Substitutions in a minibinder against a fungal ABM domain protein

The target was an ABM domain-containing protein from the leotiomyceta fungi, and the sequence used may represent a single domain of it. Its binding site combined strands, helices and loops, with both hydrophobic and acidic patches.

Target sequence: MGYVQRDAEGFVIGLEVPEDEFCVYGTIHAYPEHADALEAVYAQTNQLAKSEPGTLQYCISRDPDDATLFHMFEQYAGRAAFEQHNAQPIIQKLIQDQLFKGVKAVIVKPIPAPASAAR

Starting minibinder, 83 residues: SKLMAKHRATLARIKELAGESDDANSPEIGALSRKLFDELHELIEHSKDPEEREFGAENKKQLQKVIGEIKKNPAFKSFPLPV

In silico complex, binder last:
């Protein structure tokens, strides 16, 4: 029942996401030759995500000490929202371009708000 | 070369697994693909031999095509990455 399948180095090699709300925490490991290009793409996708209704949070950041390391925090309303994000042309191109050697990630569940705050 | 023959064999294995159209193969395809992409990147960016660089570029293109075909195949459910 794992959401994430990983190789011996811990890189994601398979992913199934929940139907309902979930978060992704992880790292993207850029090739040195492509790290600046990857940052430019993530500058665009950080902005695009603000206009995606089911993308509740999306923040990709670059490590201050390792120029090839990027940090990922993402939150989706569910599988449908994740699939809509992945269907965006810029996201499809990012996956295809192989600017990074791999991604390490966990899928986790947000802690529900108290009932009085949920509205 | 022996390295090129190894990479050709890996690509052929990925194509074989993909052709079975069985999602049970997704973890093996993912693992082989990630490693092969990484090895082809090394040839493209760091080999001093033009033949090795050209081999890397050609085989990366073929592998990208295979991955694209897998993404279009409804038998496979595990292939998107979080990005």
């Amino acid at each position: 029942m794992g959401y994430v399948q990983r190789d011996a180095e811990g890189f994601v090699i398979g992913l199934e996401v929940p139907e309902d709300e979930f978060c992704v925490y992880g790292t993207i490991h850029a090739y040195p030759e492509h790290a600046d290009a990857l940052e430019a793409v993530y500058a665009q996708t950080n902005q695009l995500a603000k206009s995606e209704p089911g993308t509740l949070q999306y923040c990709i950041s670059r490590d201050p000490d390792d120029a090839t390391l990027f940090h990922m925090f993402e939150q989706y309303a569910g599988r449908a929202a994740f699939e809509q994000h992945n269907a965006q042309p810029i996201i499809q191109k990012l996956i295809q371009d192989q600017l990074f050697k791999g991604v390490k990630a966990v899928i986790v569940k947000p802690i529900p708000a108290p009932a009085s705050a949920a509205r | 070369s022996k390295l090129m023959a190894k990479h050709r064999a890996t690509l052929a294995r990925i194509k074989e697994l993909a052709g079975e159209s069985d999602d049970a193969n997704s973890p093996e395809i993912g693992a082989l693909s990630r490693k092969l992409f990484d090895e082809l990147h090394e040839l493209i960016e760091h080999s001093k031999d033009p033949e090795e660089r050209e081999f890397g570029a050609e085989n990366k293109k073929q592998l990208q095509k295979v991955i694209g075909e897998i993404k279009k195949n409804p038998a496979f459910k595990s292939f998107p990455l979080p990005v």

All structures and changes in binding described here were computed, and none was tested by experiment.

In the starting model, the binder's second helix ran from target Gln5 and Ile13, past Asp7 and Glu9, to Tyr31 and Glu33. Its third helix met target Gln92 and Gln96. Its tail paired with the backbone of target Leu15 and lay among hydrophobic side chains. Each variant was made from the best design so far and compared with it, and a substitution was carried forward only where stated.

The first variant had glutamine in place of Lys60, a third-helix residue that only grazed target Asp97 and Gln98. Predicted binding was much weaker. The glutamine found no lasting contact, and removing a positive charge near Asp97 may have cost a useful attraction.

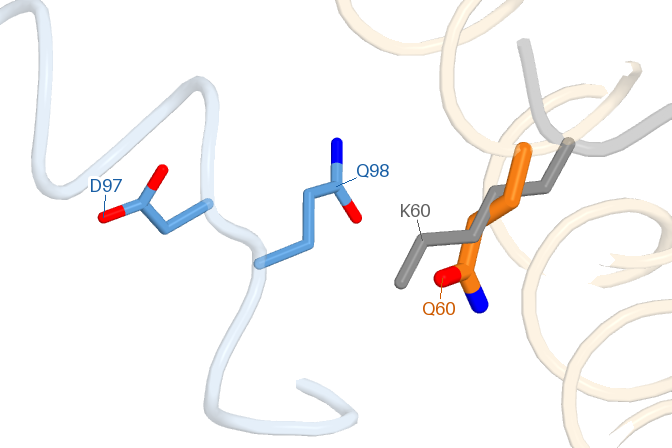
Glutamine (orange) in place of binder Lys60 (gray), with target Asp97 and Gln98 in blue. Each close-up shows one of several predicted models, with close polar atoms joined by dashes; the text follows the consensus of the predictions, so the two can differ.

Next came valine in place of His41, which sat on the second helix, rested against target Tyr31 and hydrogen-bonded to Glu33. This variant was far inferior by the score. Its position on the target could not be modeled reliably, so the cause is uncertain, though valine offers neither histidine's flat ring nor its hydrogen-bonding nitrogens.

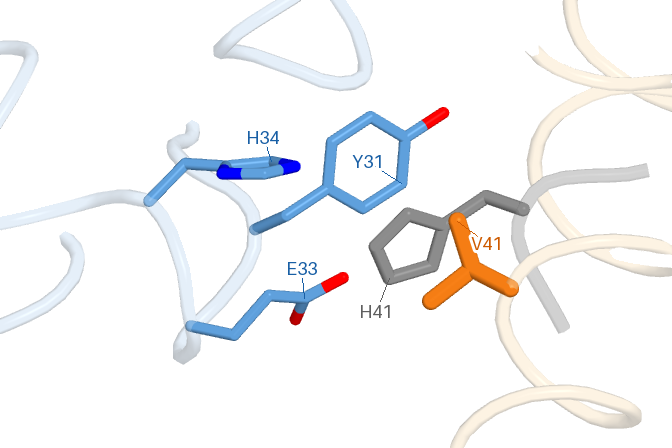
Valine in place of binder His41, with target Tyr31, Glu33 and His34.

One helical turn along, aspartate was tried in place of Glu45, which lay against target Glu33 despite their shared negative charge. The substitution was expected to reduce affinity greatly. Aspartate hydrogen-bonded to target His34 but remained near Glu33, while binder His41 exchanged its bond to Glu33 for one to the backbone of target Gln98. The shorter acid apparently disturbed its neighbor without relieving the repulsion.

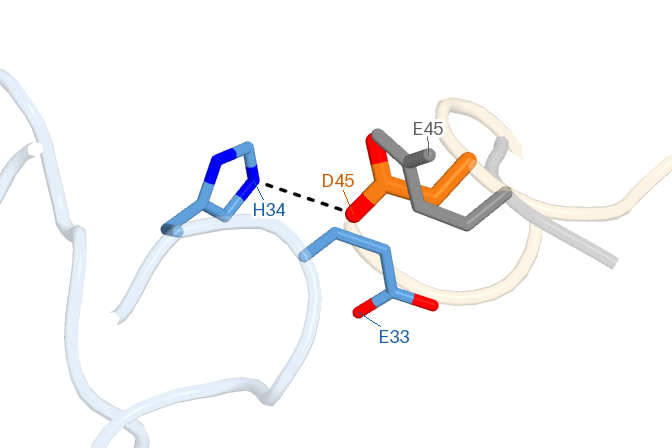
Aspartate in place of binder Glu45, with target Glu33 and His34.

Histidine in place of Asp38 changed a second-helix residue that hydrogen-bonded to target Tyr31. Predicted binding was stronger, and this became the best design so far. Histidine kept the bond, so the benefit may have come from shedding a negative charge near an acidic surface. The tail also shifted: binder Phe79 settled against target Leu15 and took over the backbone pairing from Ser78. Binder Lys77 gained a backbone hydrogen bond to target Arg79, and binder Val83 left target Phe100.

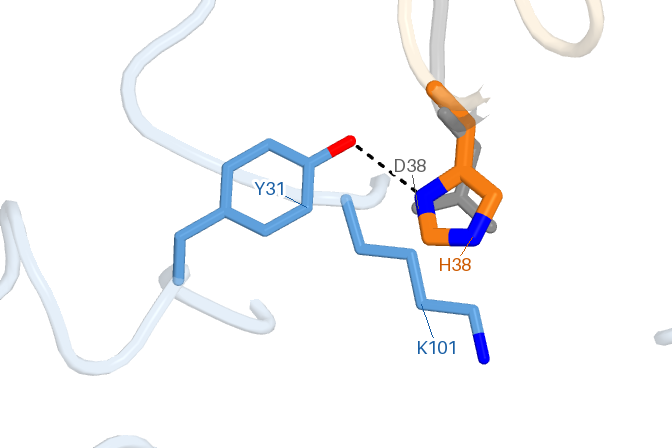
Histidine in place of binder Asp38, with target Tyr31 and Lys101.

In the tail, serine went in place of Pro80, which by then leaned on target Ile95. The variant was superior by the score, and Ser80 was carried forward with His38. Serine lay against target Leu15, binder Ser78 recovered its backbone pairing, and Val83 returned to target Phe100, while the recent contacts of binder Lys77 and Phe79 disappeared. Without proline's constraining ring, the tail may have fitted the site more easily.

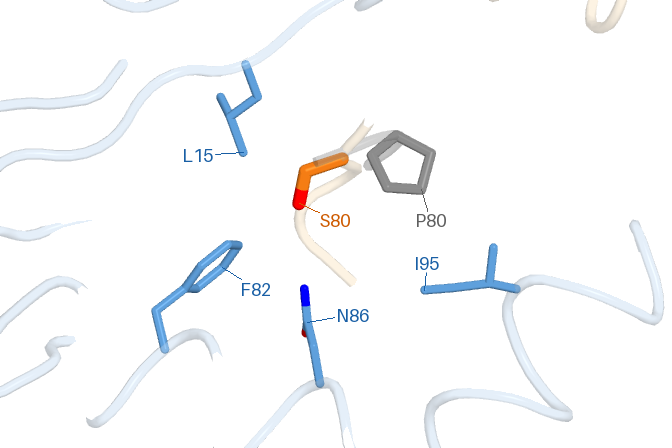
Serine in place of binder Pro80, with target Leu15, Phe82, Asn86 and Ile95.

Serine in place of Gly30 added a side chain where the second helix just brushed target Ile13. Predicted binding was weaker. Serine touched Ile13 and hydrogen-bonded to its backbone, and binder Arg34 gained packing against target Lys101. However, binder Lys60 lost a hydrogen bond to the backbone of target Asp97, present in the best design so far. The added bulk may have nudged the binder out of position.

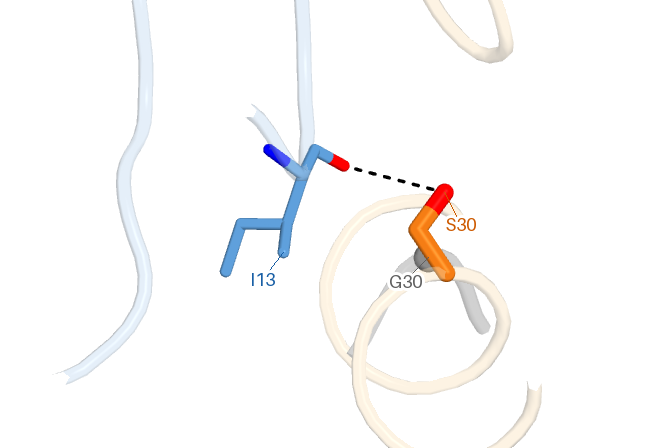
Serine in place of binder Gly30, with target Ile13.

Asparagine in place of Gly30 brought a larger polar group to the same glancing contact. It was expected to reduce affinity. Asparagine made the same contacts with target Ile13 as serine had, and binder Lys71 gained a hydrogen bond to target Gln92, but the Lys60 bond was again lost. New hydrogen bonds apparently did not repay the cost of filling this narrow space.

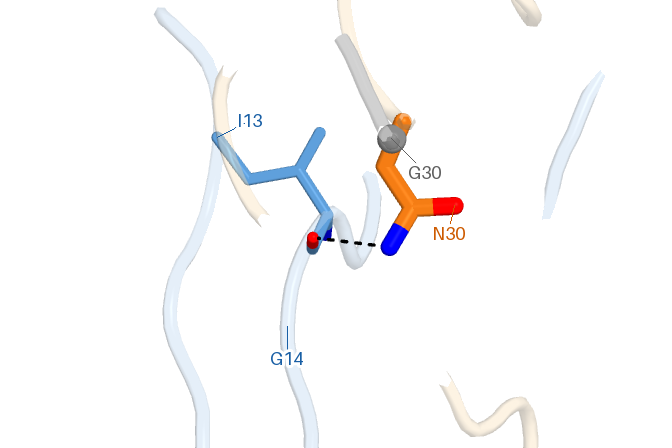
Asparagine in place of binder Gly30, with target Ile13 and Gly14.

Another variant carried tryptophan in place of Ser78, the tail residue whose backbone paired with target Leu15. By the score it was far inferior. The pairing survived, and tryptophan spread over target Met1, Gln5, Gly14, Leu15 and Glu16, while binder Lys60 lost its bond. The contacts do not readily explain so large a decline, but they show that touching more surface need not help.

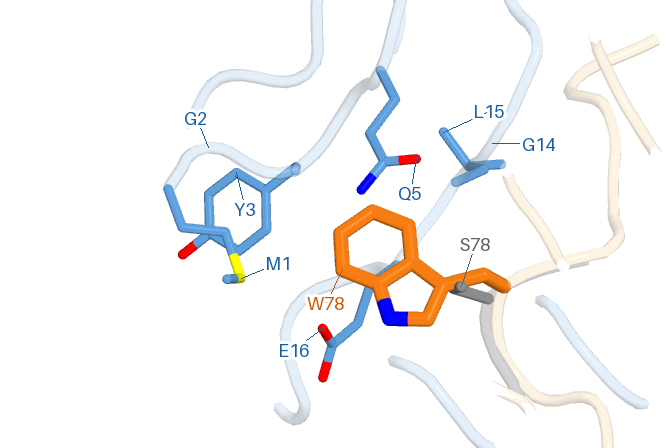
Tryptophan in place of binder Ser78, with target residues including Met1, Gln5, Gly14, Leu15 and Glu16.

Isoleucine in place of Gly30 set a branched hydrophobic group where glycine had skimmed target Ile13. Predicted binding was much weaker. The two isoleucines met, but binder Lys60 and Gln64 lost their bonds to the backbones of target Asp97 and Gln96, respectively. Since polar and nonpolar replacements both fared poorly, size was probably the obstacle here.

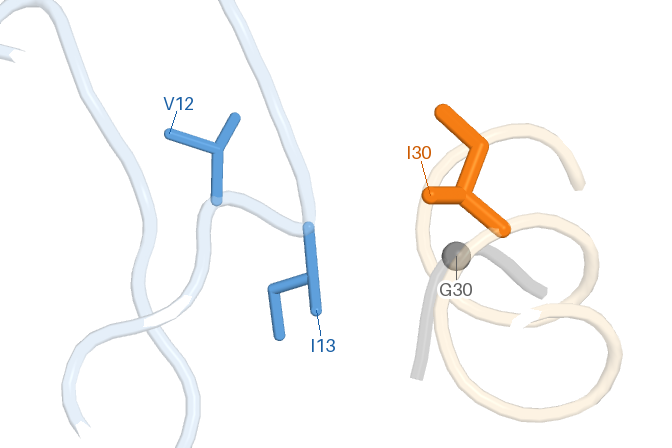
Isoleucine in place of binder Gly30, with target Val12 and Ile13.

Phenylalanine was then put in place of His41, the partner of target Tyr31 and Glu33. This was expected to reduce affinity sharply. Phenylalanine made no consistent contact with the target, and the bond from binder Lys60 was lost too. Together with the valine result, this suggested that the position needed histidine's polar nitrogens, and that a ring alone was insufficient.

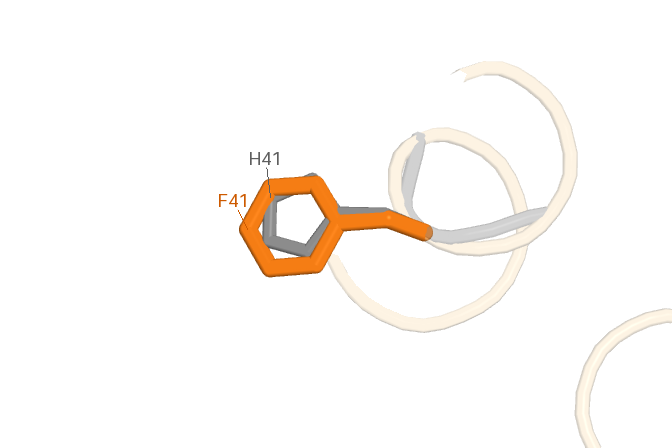
Phenylalanine in place of binder His41, with the earlier binder overlaid on the new pose.

At the tail's tip, leucine went in place of Val83, which nestled against target Leu94, Ile95 and Phe100 and hydrogen-bonded through its backbone to Tyr58. The result was far inferior by the score. Leucine instead met target Val12, Leu15 and Val103, while binder Leu81 lost its contact with Val12 and Lys60 lost its bond. The longer side chain probably did not fit valine's niche.

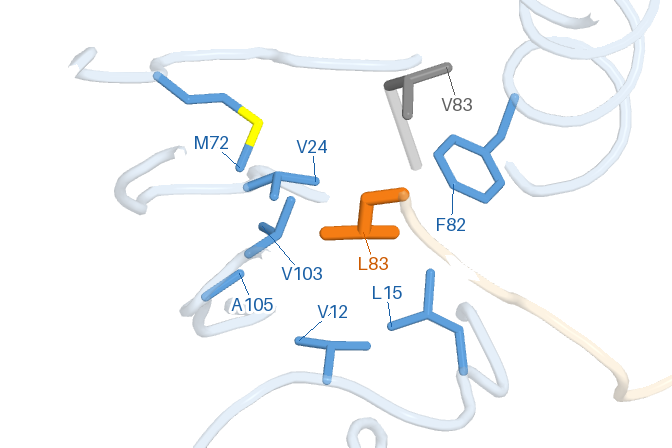
Leucine in place of binder Val83, with the earlier binder overlaid on the new pose near target Val12, Leu15 and Val103.

Isoleucine in place of Ala31 enlarged a second-helix residue resting on target Ile13. Predicted binding was weaker. Isoleucine reached no new partner, and binder Ser80 lost contact with target Leu15. As at the neighboring glycine, a small residue seemed to suit the close approach of helix to strand.

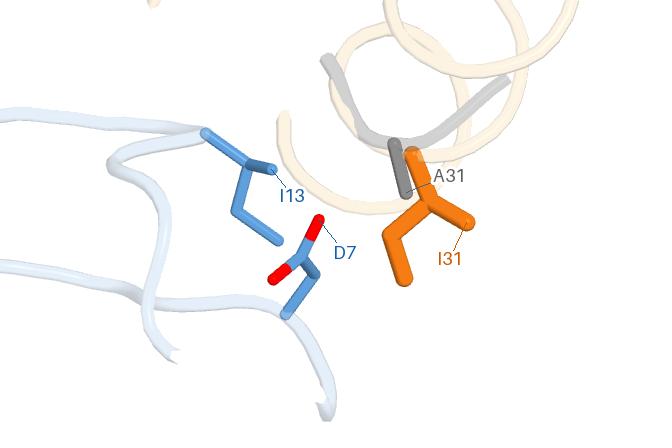
Isoleucine in place of binder Ala31, with target Asp7 and Ile13.

Earlier in that helix, aspartate was tried in place of Pro27, which touched target Gln5 and Ile13. The variant was inferior by the score. Aspartate kept only the Gln5 contact, and a charged group was presumably a poorer partner for Ile13 than proline's nonpolar ring. Binder Asp23 moved away from the like charge of target Glu16, but this did not compensate.

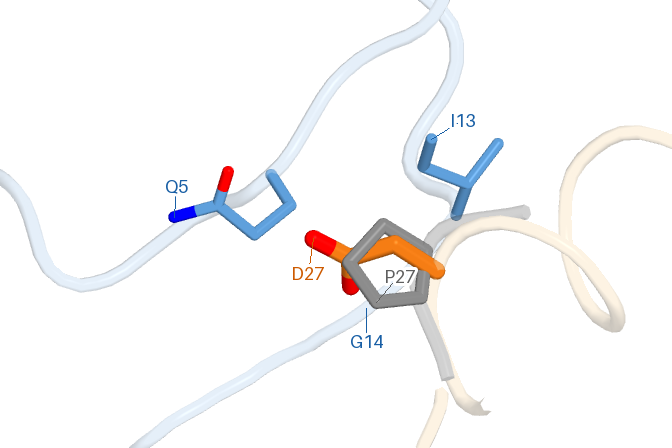
Aspartate in place of binder Pro27, with target Gln5, Ile13 and Gly14.

Glycine in place of Ser78 removed the side chain from the residue paired with target Leu15. Predicted binding was far weaker. The backbone pairing persisted, although binder Lys60 lost its bond. Glycine may have made the tail too flexible, and with the tryptophan result this pointed to a preference for a small side chain over either extreme.

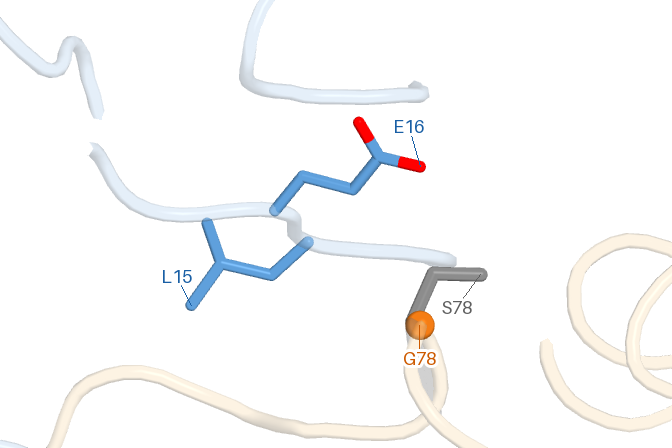
Glycine in place of binder Ser78, with target Leu15 and Glu16.

The next variant had methionine in place of Lys60, which hydrogen-bonded to the backbone of target Asp97. It was expected to reduce affinity considerably. Methionine held no stable contact. Like glutamine, it preserved much of lysine's length without the charged amino group, suggesting that this group was what mattered.

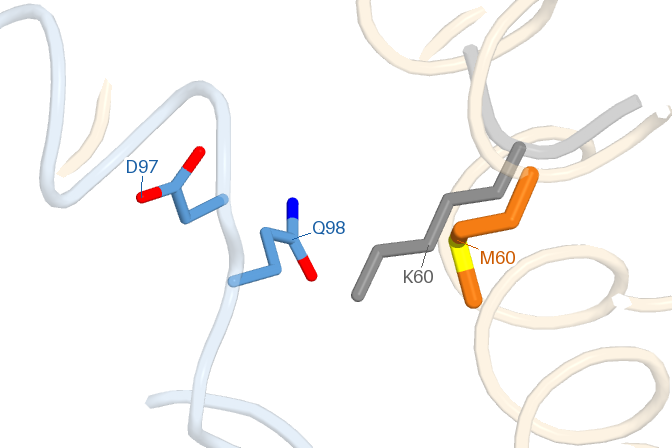
Methionine in place of binder Lys60, with target Asp97 and Gln98.

Phenylalanine in place of Pro82 altered a tail residue seated among target Leu15, Val24, Met72 and Val103. By the score, this was inferior. The ring kept Val103 but turned toward target Leu94, Ile95 and Phe100. Binder Val83 shifted toward target Val12 and Val24 and lost its bond to Tyr58, while binder Leu81 left target Val12 and Phe100. The large ring seemingly displaced its own neighbors.

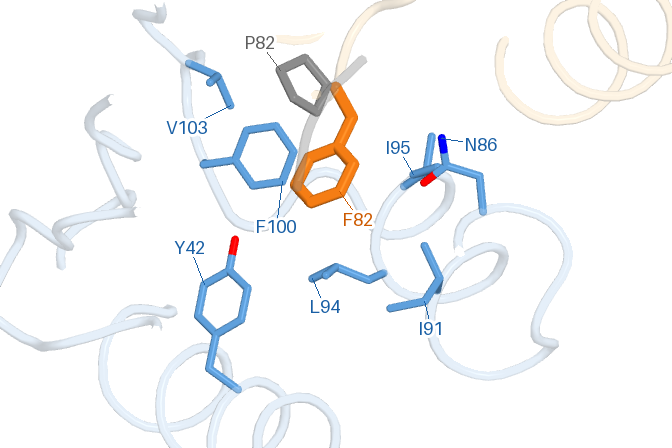
Phenylalanine in place of binder Pro82, with target residues including Leu94, Ile95, Phe100 and Val103.

Leucine was next put in place of Arg34 on the second helix. The arginine formed salt bridges with target Asp7 and Glu9, lay against Phe11 and hydrogen-bonded to the backbone of Lys101. Predicted binding was much weaker. Leucine touched only target Tyr3 in an altered pose, probably because a short, uncharged side chain could not sustain that polar network.

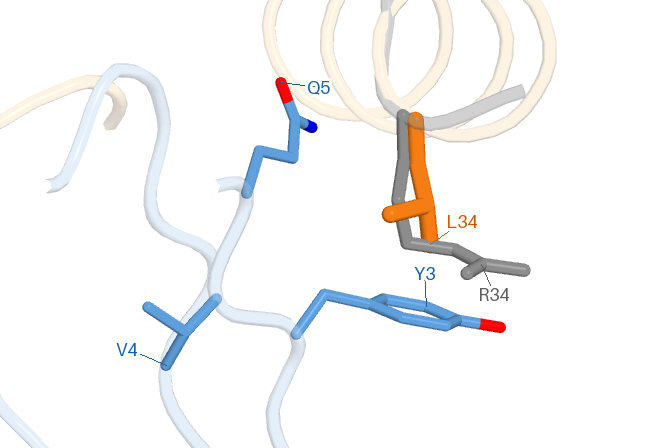
Leucine in place of binder Arg34, with the earlier binder overlaid on the new pose near target Tyr3, Val4 and Gln5.

Leucine in place of Lys71 changed a third-helix residue that made only faint contact with target Gln92 and Ile95. The substitution was expected to enhance affinity and was kept. Leucine settled against Ile95 and binder Lys72 gained a hydrogen bond to Gln92, although Lys60 lost its bond. A hydrophobic side chain likely suited Ile95 better, and the Lys60 bond was evidently not indispensable, so its loss alone may not explain the earlier declines.

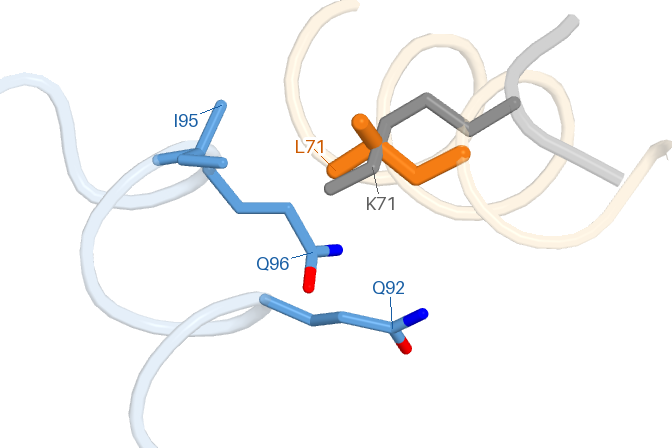
Leucine in place of binder Lys71, with target Gln92, Ile95 and Gln96.

The best design overall combined histidine in place of Asp38, leucine in place of Lys71 and serine in place of Pro80. Its predicted binding was much stronger than that of the starting design, and its interface was modeled with confidence.

Final sequence: SKLMAKHRATLARIKELAGESDDANSPEIGALSRKLFHELHELIEHSKDPEEREFGAENKKQLQKVIGEILKNPAFKSFSLPV

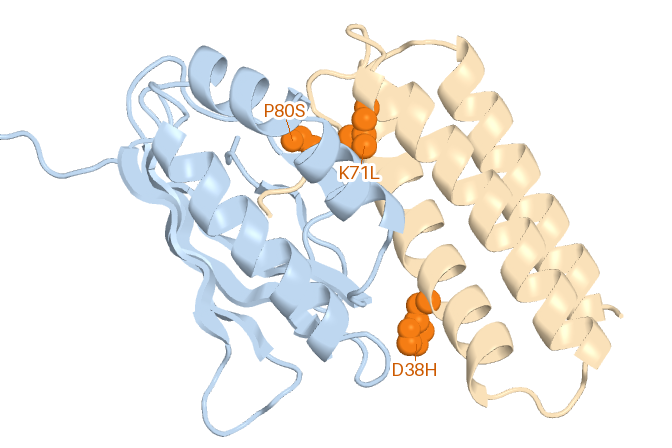
The final complex, with the target in pale blue, the binder in pale orange and the substituted side chains as orange spheres.

Along the binder's second helix, the predictions favored specific polar partners: Arg34 for target Asp7 and Glu9, His41 for target Tyr31 and Glu33, and histidine over aspartate at position 38. Glutamate was preferred to the shorter acid at 45. Where the helix crossed target Ile13, they favored compact Pro27, Gly30 and Ala31. On the third helix, they favored a positively charged lysine at 60 near target Asp97 and a hydrophobic leucine at 71 against target Ile95.

In the tail, the predictions favored serines at 78 and 80 beside target Leu15, followed by Leu81, Pro82 and Val83 fitted into the target's hydrophobic patch. The changes to avoid, by these models, were removing the charged or polar groups at binder positions 34, 41 and 60, crowding target Ile13, putting glycine at binder position 78, and adding bulk at 78, 82 or 83, even when the larger residue made new contacts.